Designing a nanobody against an MmcQ/YjbR family protein

This site asks a binder to handle charged and greasy surfaces side by side. Its arginines give up water reluctantly unless offered polar partners, while nearby phenylalanine and methionine side chains present a shape to be matched. The target is an MmcQ/YjbR family DNA-binding protein from Humibacillus sp. DSM 29435, and the binder is a nanobody (VHH).

Target sequence: MKLDQVTEHLSALEGVHQREQGGLLRWTVRGRLVARQLDDDALVIRSGFTEREALIAEHPETFTVAPRFEAHMMVVVELGSASSAAVRGALDAAWSLQTQGRA

Starting nanobody: QVQLVESGGGSVQAGGSLRLSCAASGYTSSIAIMAWFRQAPGKGDERVAVILRSNGYTNYADSVKGRFTISQDNAKNTVYLQMNSLKPEDTALYYCASVYEESEGPEDVNWGQGTQVTVSS

Computed backbone of the complex, before any changes:
Amino acid sequence: MKLDQVTEHLSALEGVHQREQGGLLRWTVRGRLVARQLDDDALVIRSGFTEREALIAEHPETFTVAPRFEAHMMVVVELGSASSAAVRGALDAAWSLQTQGRA
Amino acid sequence: QVQLVESGGGSVQAGGSLRLSCAASGYTSSIAIMAWFRQAPGKGDERVAVILRSNGYTNYADSVKGRFTISQDNAKNTVYLQMNSLKPEDTALYYCASVYEESEGPEDVNWGQGTQVTVSS
């Protein structure tokens, strides 16, 4: 999956704002992080722990947990090997998580 | 700012049990996650257990599943690690961490100083 496809998908989600910070893209909804680049080839996506475990089990070529994020509700995506359908699903779930319980 | 103070470490023989405590103070209302980590001599850090404050979800490292239990008392801003059936390989500095809901990386984590656990054969 390519970064342009990620940007296109996120831009279609309600209330998502894209910003650049230090040459890397990040996306928020209502001030809460949905996803951000780690580098040219990787993202981190907001993900609850149960969902993260399921994502890694089903799509280990797409999702991993970097050691620095083991205590965070986040999952790492390697774009070069990523399943586009799995990434889109994870982005939708992140949007739902970050809009849940907020006005 | 959050301060974390661990207690309950010590020496125990293999097969024994210990209960660790981590008391949080300061700005605790935004804490979403409490976790236990350990560092064994000559090894990197290992995340042992996490608990999500909102719904009590827990997750454990495979090396401790079925032996260790994380729990919380939110009225006291304290988490516990019940360690049963201890093995010599559980010997480590155990320390807790708190993570805010909106944390984006390790620089936002609050770390405790740690409490030593030593398991002799």
């Amino acid at each position: 999956m390519k970064l342009d496809q990620v940007t296109e998908h996120l831009s279609a989600l309600e209330g998502v704002h894209q910003r650049e910070q230090g040459g890397l893209l990040r996306w928020t909804v209502r001030g809460r992080l949905v996803a951000r680049q780690l580098d040219d080839d990787a993202l981190v996506i907001r993900s609850g722990f149960t969902e993260r475990e399921a994502l890694i089990a089903e799509h280990p070529e797409t999702f991993t947990v970097a050691p620095r994020f083991e205590a965070h509700m986040m999952v790492v995506v390697e774009l070069g090997s990523a399943s586009s359908a799995a990434v889109r699903g994870a982005l939708d779930a992140a949007w739902s998580l970050q809009t849940q319980g907020r006005a | 700012q959050v301060q974390l103070v661990e207690s309950g470490g010590g020496s125990v023989q293999a097969g024994g049990s210990l209960r660790l405590s981590c008391a949080a103070s300061g700005y605790t209302s935004s804490i979403a996650i409490m976790a236990w980590f350990r560092q064994a001599p000559g090894k990197g850090d290992e995340r042992v257990a996490v608990i999500l404050r909102s719904n009590g979800y827990t997750n454990y490292a495979d090396s401790v599943k079925g032996r260790f239990t994380i729990s919380q008392d939110n009225a006291k801003n304290t988490v516990y690690l019940q360690m049963n059936s201890l093995k010599p390989e559980d010997t480590a500095l155990y320390y807790c961490a708190s993570v805010y809901e909106e944390s984006e990386g390790p620089e936002d984590v609050n770390w405790g100083q740690g409490t030593q656990v030593t398991v002799s054969s």

All structures and binding outcomes here are computed, and none is measured. Numbering runs sequentially along each chain, without an antibody scheme.

At the start, the binder's I33 in CDR1 and V50, L52 and Y57 in CDR2 cover the patch formed by target F49 and M73. In CDR3, binder E102 and E104 pair with target R32 and R26, respectively. Each candidate is made from the baseline, meaning the best design so far, and compared with it.

1. Should L to Y at position 52 be considered a gain-of-binding mutation? No, it is predicted to lose a great deal of binding. The CDR2 leucine rests against target M73, whereas with tyrosine the nanobody cannot be placed reliably. A rigid ring with a polar tip may be too bulky for this spot. The starting design remains the baseline.

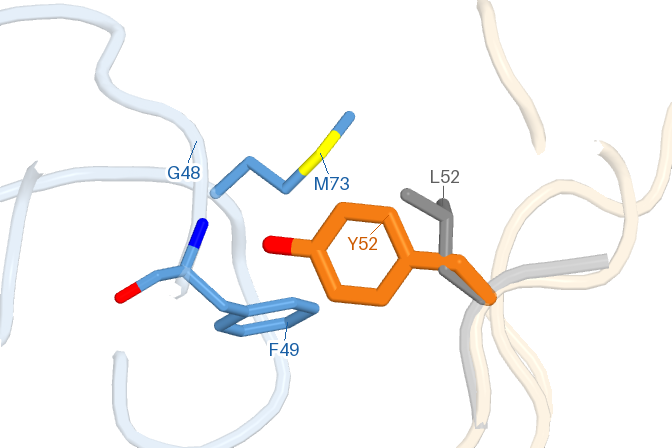
L to Y at position 52, overlaid on the earlier pose, with the old side chain gray, the new one orange and target G48, F49 and M73 blue. Dashes in these pictures mark polar contacts in a single prediction; the discussion ignores those that don't recur across predictions.

2. Are S to G at position 54 and G to N at position 105 together deleterious to binding? No, they are predicted to be advantageous. Position 54 has no lasting target contact in either form. In CDR3, N105 keeps glycine's backbone hydrogen bond to target H72 and adds a hydrogen bond to target R36, a natural partner for an amide oxygen. Binder F37 also gains contact with target E70, and binder L52 with target F49. Neither mutation can be credited alone, and both enter the baseline.

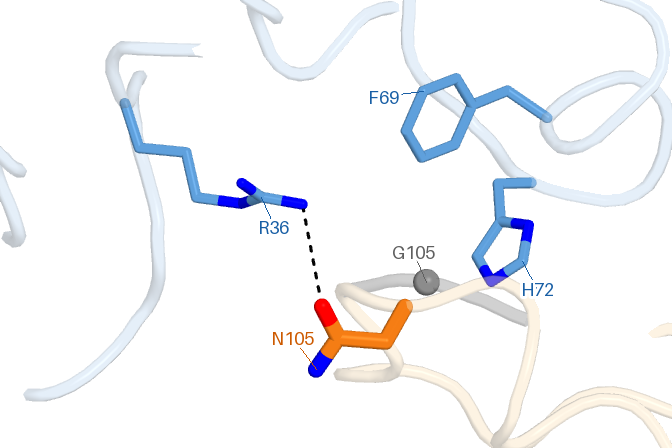
G to N at position 105, with target R36, F69 and H72.

3. Does a candidate with S to V at position 103 and V to I at position 109 bind less well than the baseline? Yes, far less well, by prediction. Binder S103 hydrogen-bonds to target H72 and has a backbone hydrogen bond with target R46, while binder V109 only grazes that histidine. The candidate yields no dependable complex and is dropped. A branched, nonpolar valine may suit the serine's polar surroundings poorly, though this pair cannot establish that.

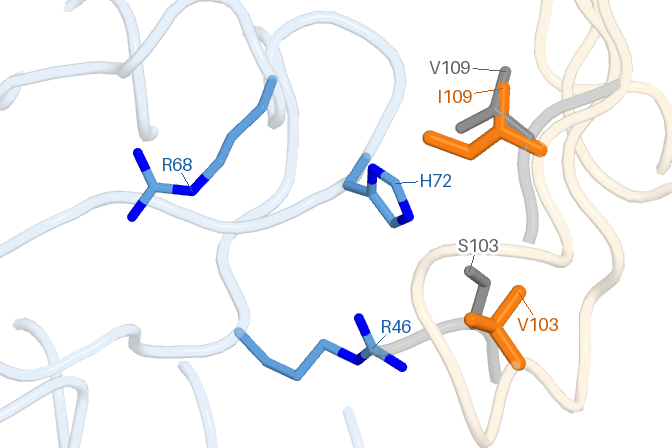
S to V at position 103 and V to I at position 109, overlaid on the earlier pose near target R46, R68 and H72.

4. Do N to S at position 55 and V to Y at position 99 affect binding? They seem to: predicted binding weakens sharply. Binder N55 merely brushes target A103, and binder V99 sits against target A71. With both changed, the binding arrangement becomes uncertain. Crowding by the much larger tyrosine is a plausible but unproven cause, and the baseline stands.

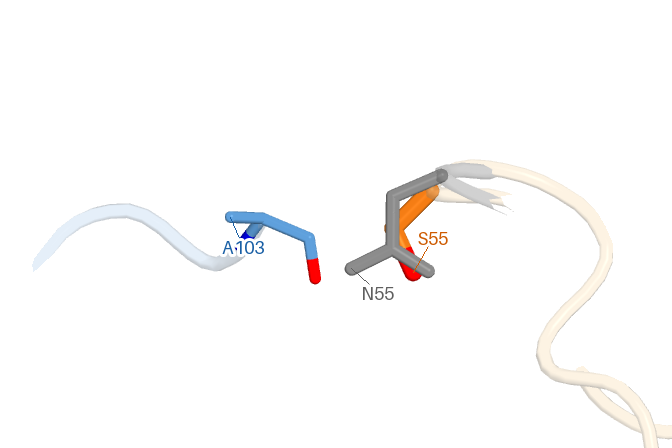
N to S at position 55, overlaid on the earlier pose near target A103.

5. What would you expect from I to M at position 33 with N to F at position 55? Expect much weaker binding. Binder I33 lies against both F49 and M73 of the target, while N55 is peripheral. No trustworthy placement emerges for the candidate. Flexible methionine may fill the hydrophobic patch less neatly, or phenylalanine may intrude at its edge. Neither is kept.

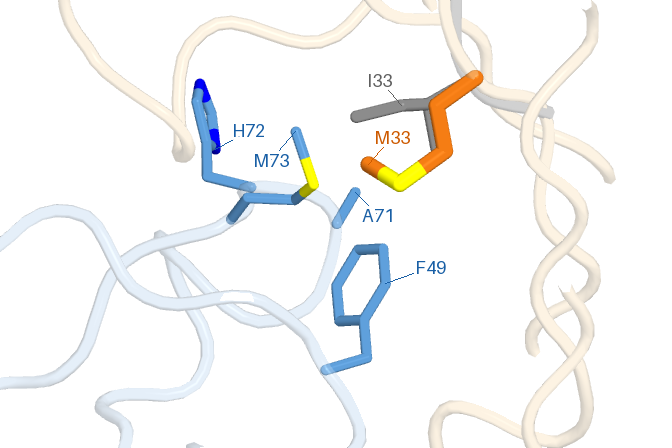
I to M at position 33, overlaid on the earlier pose near target F49, A71, H72 and M73.

6. Should N to V at position 55 count as a gain of binding? No, predicted binding is about neutral. Valine gives up asparagine's faint contact with target A103. Elsewhere, binder E101 loses its salt bridge to target R32 and meets target M73, and binder N105 loses its hydrogen bond to target R36. Position 55 apparently does not need an amide, but the baseline is unchanged.

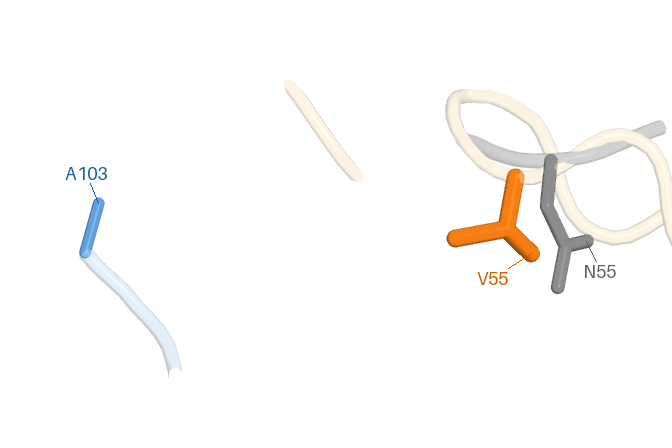
N to V at position 55, with target A103.

7. Is V to I at position 109 deleterious on its own? No, it is computed to be roughly neutral. The extra carbon makes fuller contact with target H72, while binder E101 loses its packing and salt bridge with target R102. These changes may offset each other, and the mutation is not adopted. The result also points to valine at position 103 as the likelier trouble in candidate 3.

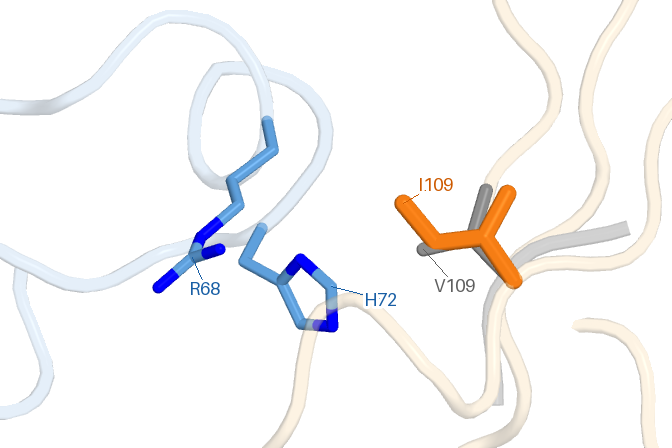
V to I at position 109, with target R68 and H72.

8. Does the nanobody bind less well with N to G at position 55 and E to Y at position 102? Yes, the predicted loss is large. Binder E102 forms salt bridges with target R32, R46 and R102 and a hydrogen bond with target Q98, whereas binder N55 hardly reaches the target. The candidate has no reliable bound structure and is set aside. Removing a negative charge from this arginine cluster is the likelier cause, although glycine could also loosen CDR2.

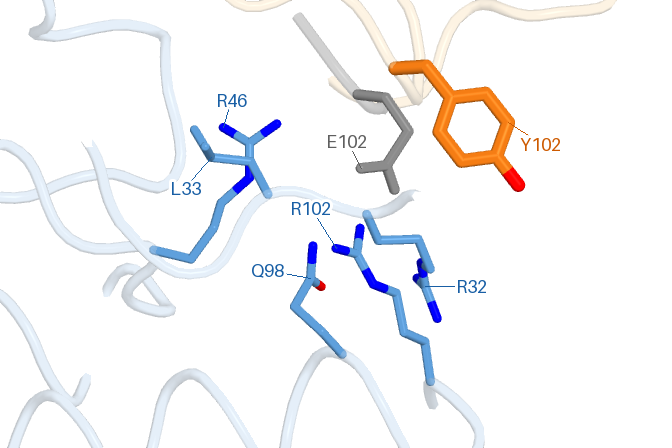
E to Y at position 102, overlaid on the earlier pose near target R32, R46, Q98 and R102.

9. Do Y to I at position 57 and S to D at position 103 change binding? They do not appear to, in the prediction. Isoleucine loses tyrosine's contact with target F49 and its hydrogen bond to target T50. Aspartate retains the backbone hydrogen bond with target R46 but not the bond to H72. Binder E104 gains contact with target M74, while binder E101 and N105 lose their links to target R102 and R36, respectively. An acid may suit this basic neighborhood better than valine, but the baseline stays.

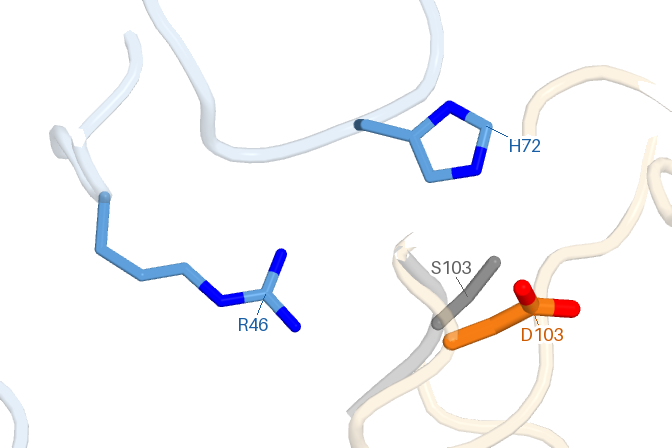
S to D at position 103, with target R46 and H72.

10. What would you expect if E to W at position 101 were applied? Expect weaker binding. The glutamate forms salt bridges with target R32 and R102. Tryptophan lies against target M73 and R102 but cannot pair charges, and neighboring binder E102 also loses its bridge to target R32. Added nonpolar contact seems not to repay the lost electrostatic attraction, so E101 is retained.

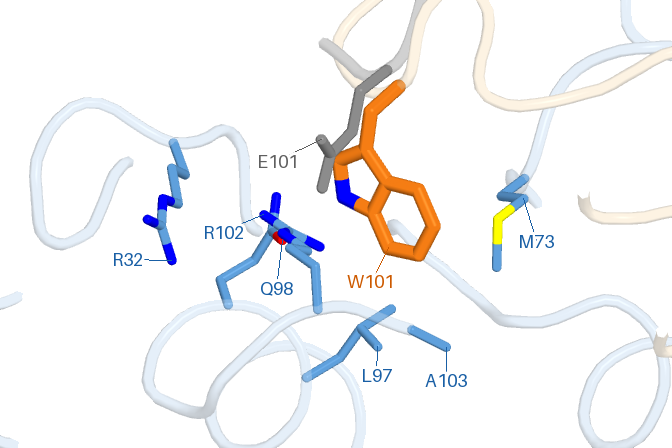
E to W at position 101, with target R32, M73 and R102.

11. Should E to D at position 101 with N to M at position 105 be considered a gain of binding? No, modelled binding falls steeply. In the baseline, binder E101 reaches target R32 and R102, and binder N105 hydrogen-bonds with target R36 and H72. The candidate cannot be positioned with any certainty and is discarded. Aspartate's shorter reach and methionine's lack of an amide are both possible causes.

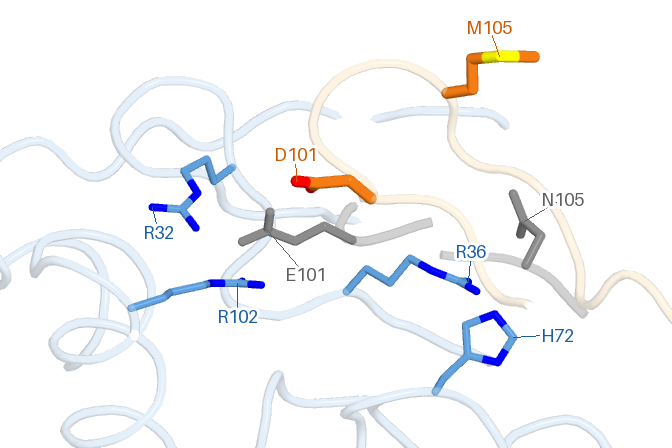
E to D at position 101 and N to M at position 105, overlaid on the earlier pose near target R32, R36, H72 and R102.

12. Is Y to L at position 57 deleterious to binding? No, the prediction is that it helps. Tyrosine leans on target F49 and hydrogen-bonds to target T50, while leucine makes no persistent target contact. The contacts do not explain the improvement, although candidate 9 also suggests that this CDR2 ring is dispensable. L57 joins the baseline.

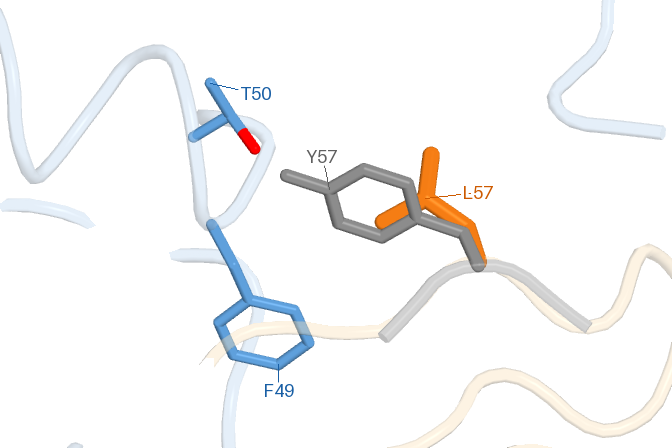
Y to L at position 57, with target F49 and T50.

13. Does a candidate with L to F at position 52 and E to D at position 102 bind less well than this baseline? Yes, it is predicted to bind far less well. Phenylalanine touches target F49 and M73, as leucine does. Aspartate keeps the salt bridges to target R32 and R102 but loses the one to R46, perhaps through shorter reach. In the framework, binder R47 meets target F49 and replaces binder K65 as the partner of target E53. Either mutation could be responsible, and neither is kept.

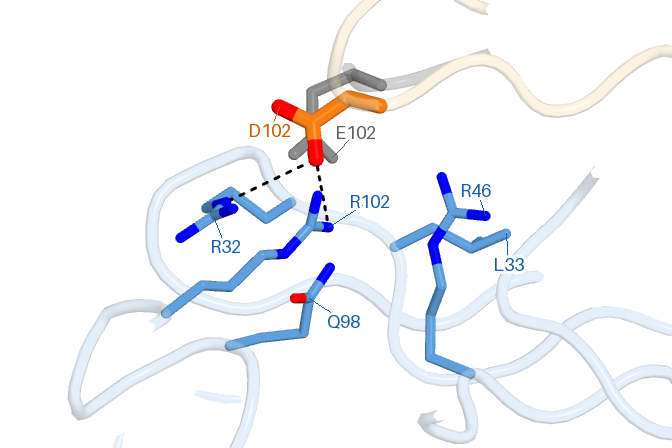
E to D at position 102, with target R32, R46, Q98 and R102.

14. Do N to L at position 59 and E to Q at position 102 affect binding? They seem to: computed binding weakens. Leucine stays against target F49 and E53 but cannot make asparagine's hydrogen bond to the latter. Glutamine keeps the backbone bond with target R46 and hydrogen-bonds to target Q98, yet loses all of glutamate's salt bridges. The bridge from binder K65 to target E53 goes too. Similar shape seems insufficient without matching polarity, though the mutations' shares are unknown. The baseline holds.

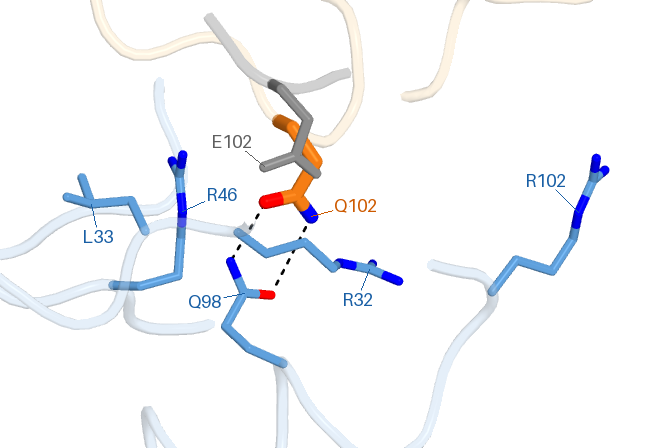
E to Q at position 102, with target R32, R46, Q98 and R102.

15. What would you expect from L to F at position 52 alone? Expect much weaker binding. The ring still meets target F49 and M73, but target E53 again switches from binder K65 to binder R47. Taken with candidate 1, this suggests that aromatic bulk here disturbs how the nanobody sits, so leucine stays. Since this mutation is damaging by itself, candidate 13 says little about aspartate at position 102.

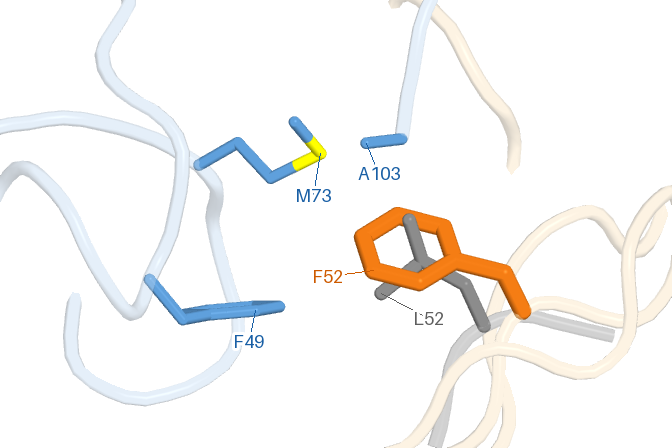
L to F at position 52, with target F49, M73 and A103.

16. Should N to V at position 55 with Y to D at position 100 count as a gain of binding? Yes, a gain is predicted, and both enter the baseline. Valine trades asparagine's hydrogen bond to the backbone of target R102 for a glancing touch. Position 100 has no stable target contact before or after. Binder L52 loses contact with target F49, and binder E104 its backbone bond with target R36, so direct contacts do not explain the gain. Aspartate might attract the basic site from a distance, which would fit valine's neutrality in candidate 6, but that comparison involves an older baseline.

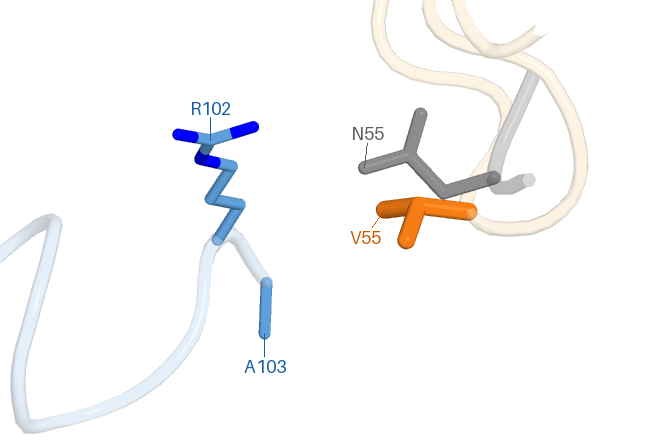
N to V at position 55, with target R102 and A103.

17. Are I to W at position 33 and N to Y at position 59 deleterious? Yes, severely so in the prediction. Binder I33 contacts target F49 and M73, while binder N59 touches the same phenylalanine and hydrogen-bonds to target E53. No convincing complex forms with the larger rings, which may overfill the space around target F49. Both mutations are left behind.

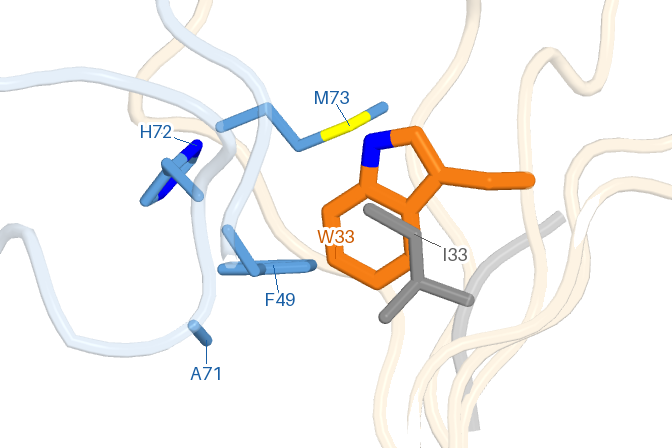
I to W at position 33, with target F49, A71, H72 and M73.

18. Does the nanobody bind less well with I to W at position 33 and E to D at position 102? Yes, modelled binding is far poorer. The mutations alter both the hydrophobic contact with target F49 and M73 and the acid that pairs with target R32, R46 and R102. The resulting placement is too uncertain to read. Tryptophan is a suspect shared with candidate 17, though neither candidate isolates it. The baseline is retained.

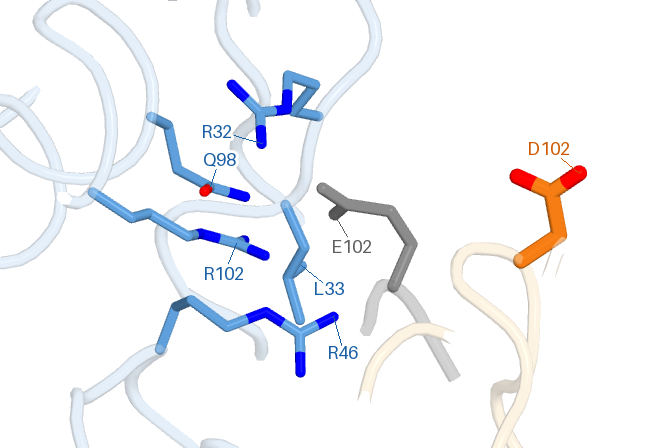
E to D at position 102, overlaid on the earlier pose near target R32, R46, Q98 and R102.

19. Does N to Y at position 105 affect binding? It seems to: predicted binding weakens. Tyrosine preserves the backbone hydrogen bond to target H72 and lies against target R36, with which binder E104 regains a backbone bond. However, binder E102 loses its salt bridge to target R46, and binder E104 its contact with target M74. The ring may win its own contact by displacing its CDR3 neighbors, and asparagine stays.

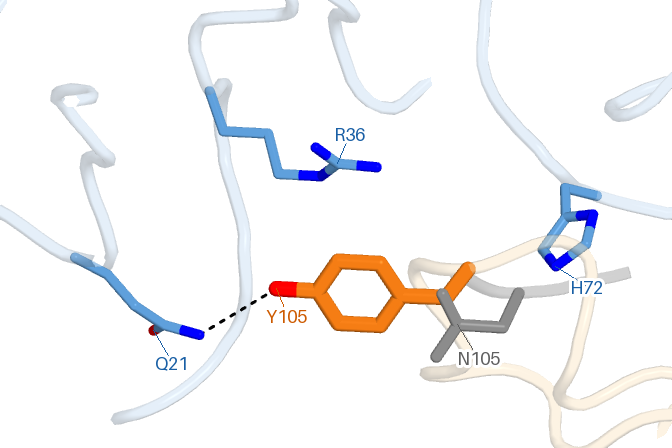
N to Y at position 105, with target Q21, R36 and H72.

The best design overall is candidate 16, which is predicted to bind far better than the start and has a confidently modelled interface. It carries S to G at position 54, N to V at position 55, Y to L at position 57, Y to D at position 100 and G to N at position 105.

Final nanobody: QVQLVESGGGSVQAGGSLRLSCAASGYTSSIAIMAWFRQAPGKGDERVAVILRGVGLTNYADSVKGRFTISQDNAKNTVYLQMNSLKPEDTALYYCASVDEESENPEDVNWGQGTQVTVSS

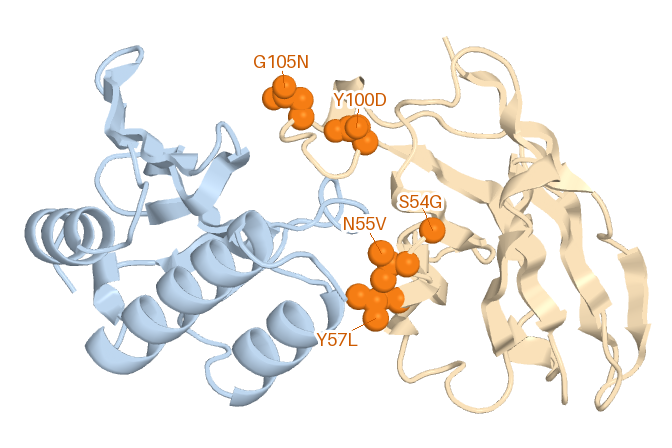
The final complex, with the target pale blue, the binder pale orange and side chains that differ from the start as orange spheres.

Against this target, the predictions favor an acidic CDR3. Binder E101 and E102 engage target R32 and R102, with E102 also reaching target R46, while binder E104 pairs with target R26 and R36. Small polar residues at binder positions 103 and 105 suit the stretch that makes backbone hydrogen bonds with target R46 and H72. Binder V99 and P106 supply compact nonpolar contacts on either side.

Around target F49 and M73, the predictions favor modest aliphatic side chains, as in binder I33, V50, L52 and L57, although the last two end up against target R102 and A103. Binder N59 and K65 provide polar partners for target E53, and framework F37 rests against target E70 and A71.

The clearest things to avoid are an aromatic ring at binder position 52, tryptophan at 101 and tyrosine at 105. Paired mutations also caution, less firmly, against removing the charge at 102, placing valine at 103 or adding bulk at 33, 59 and 99. Overall, the predictions favor preserving the charge pairs and the close fit over adding contact with larger side chains.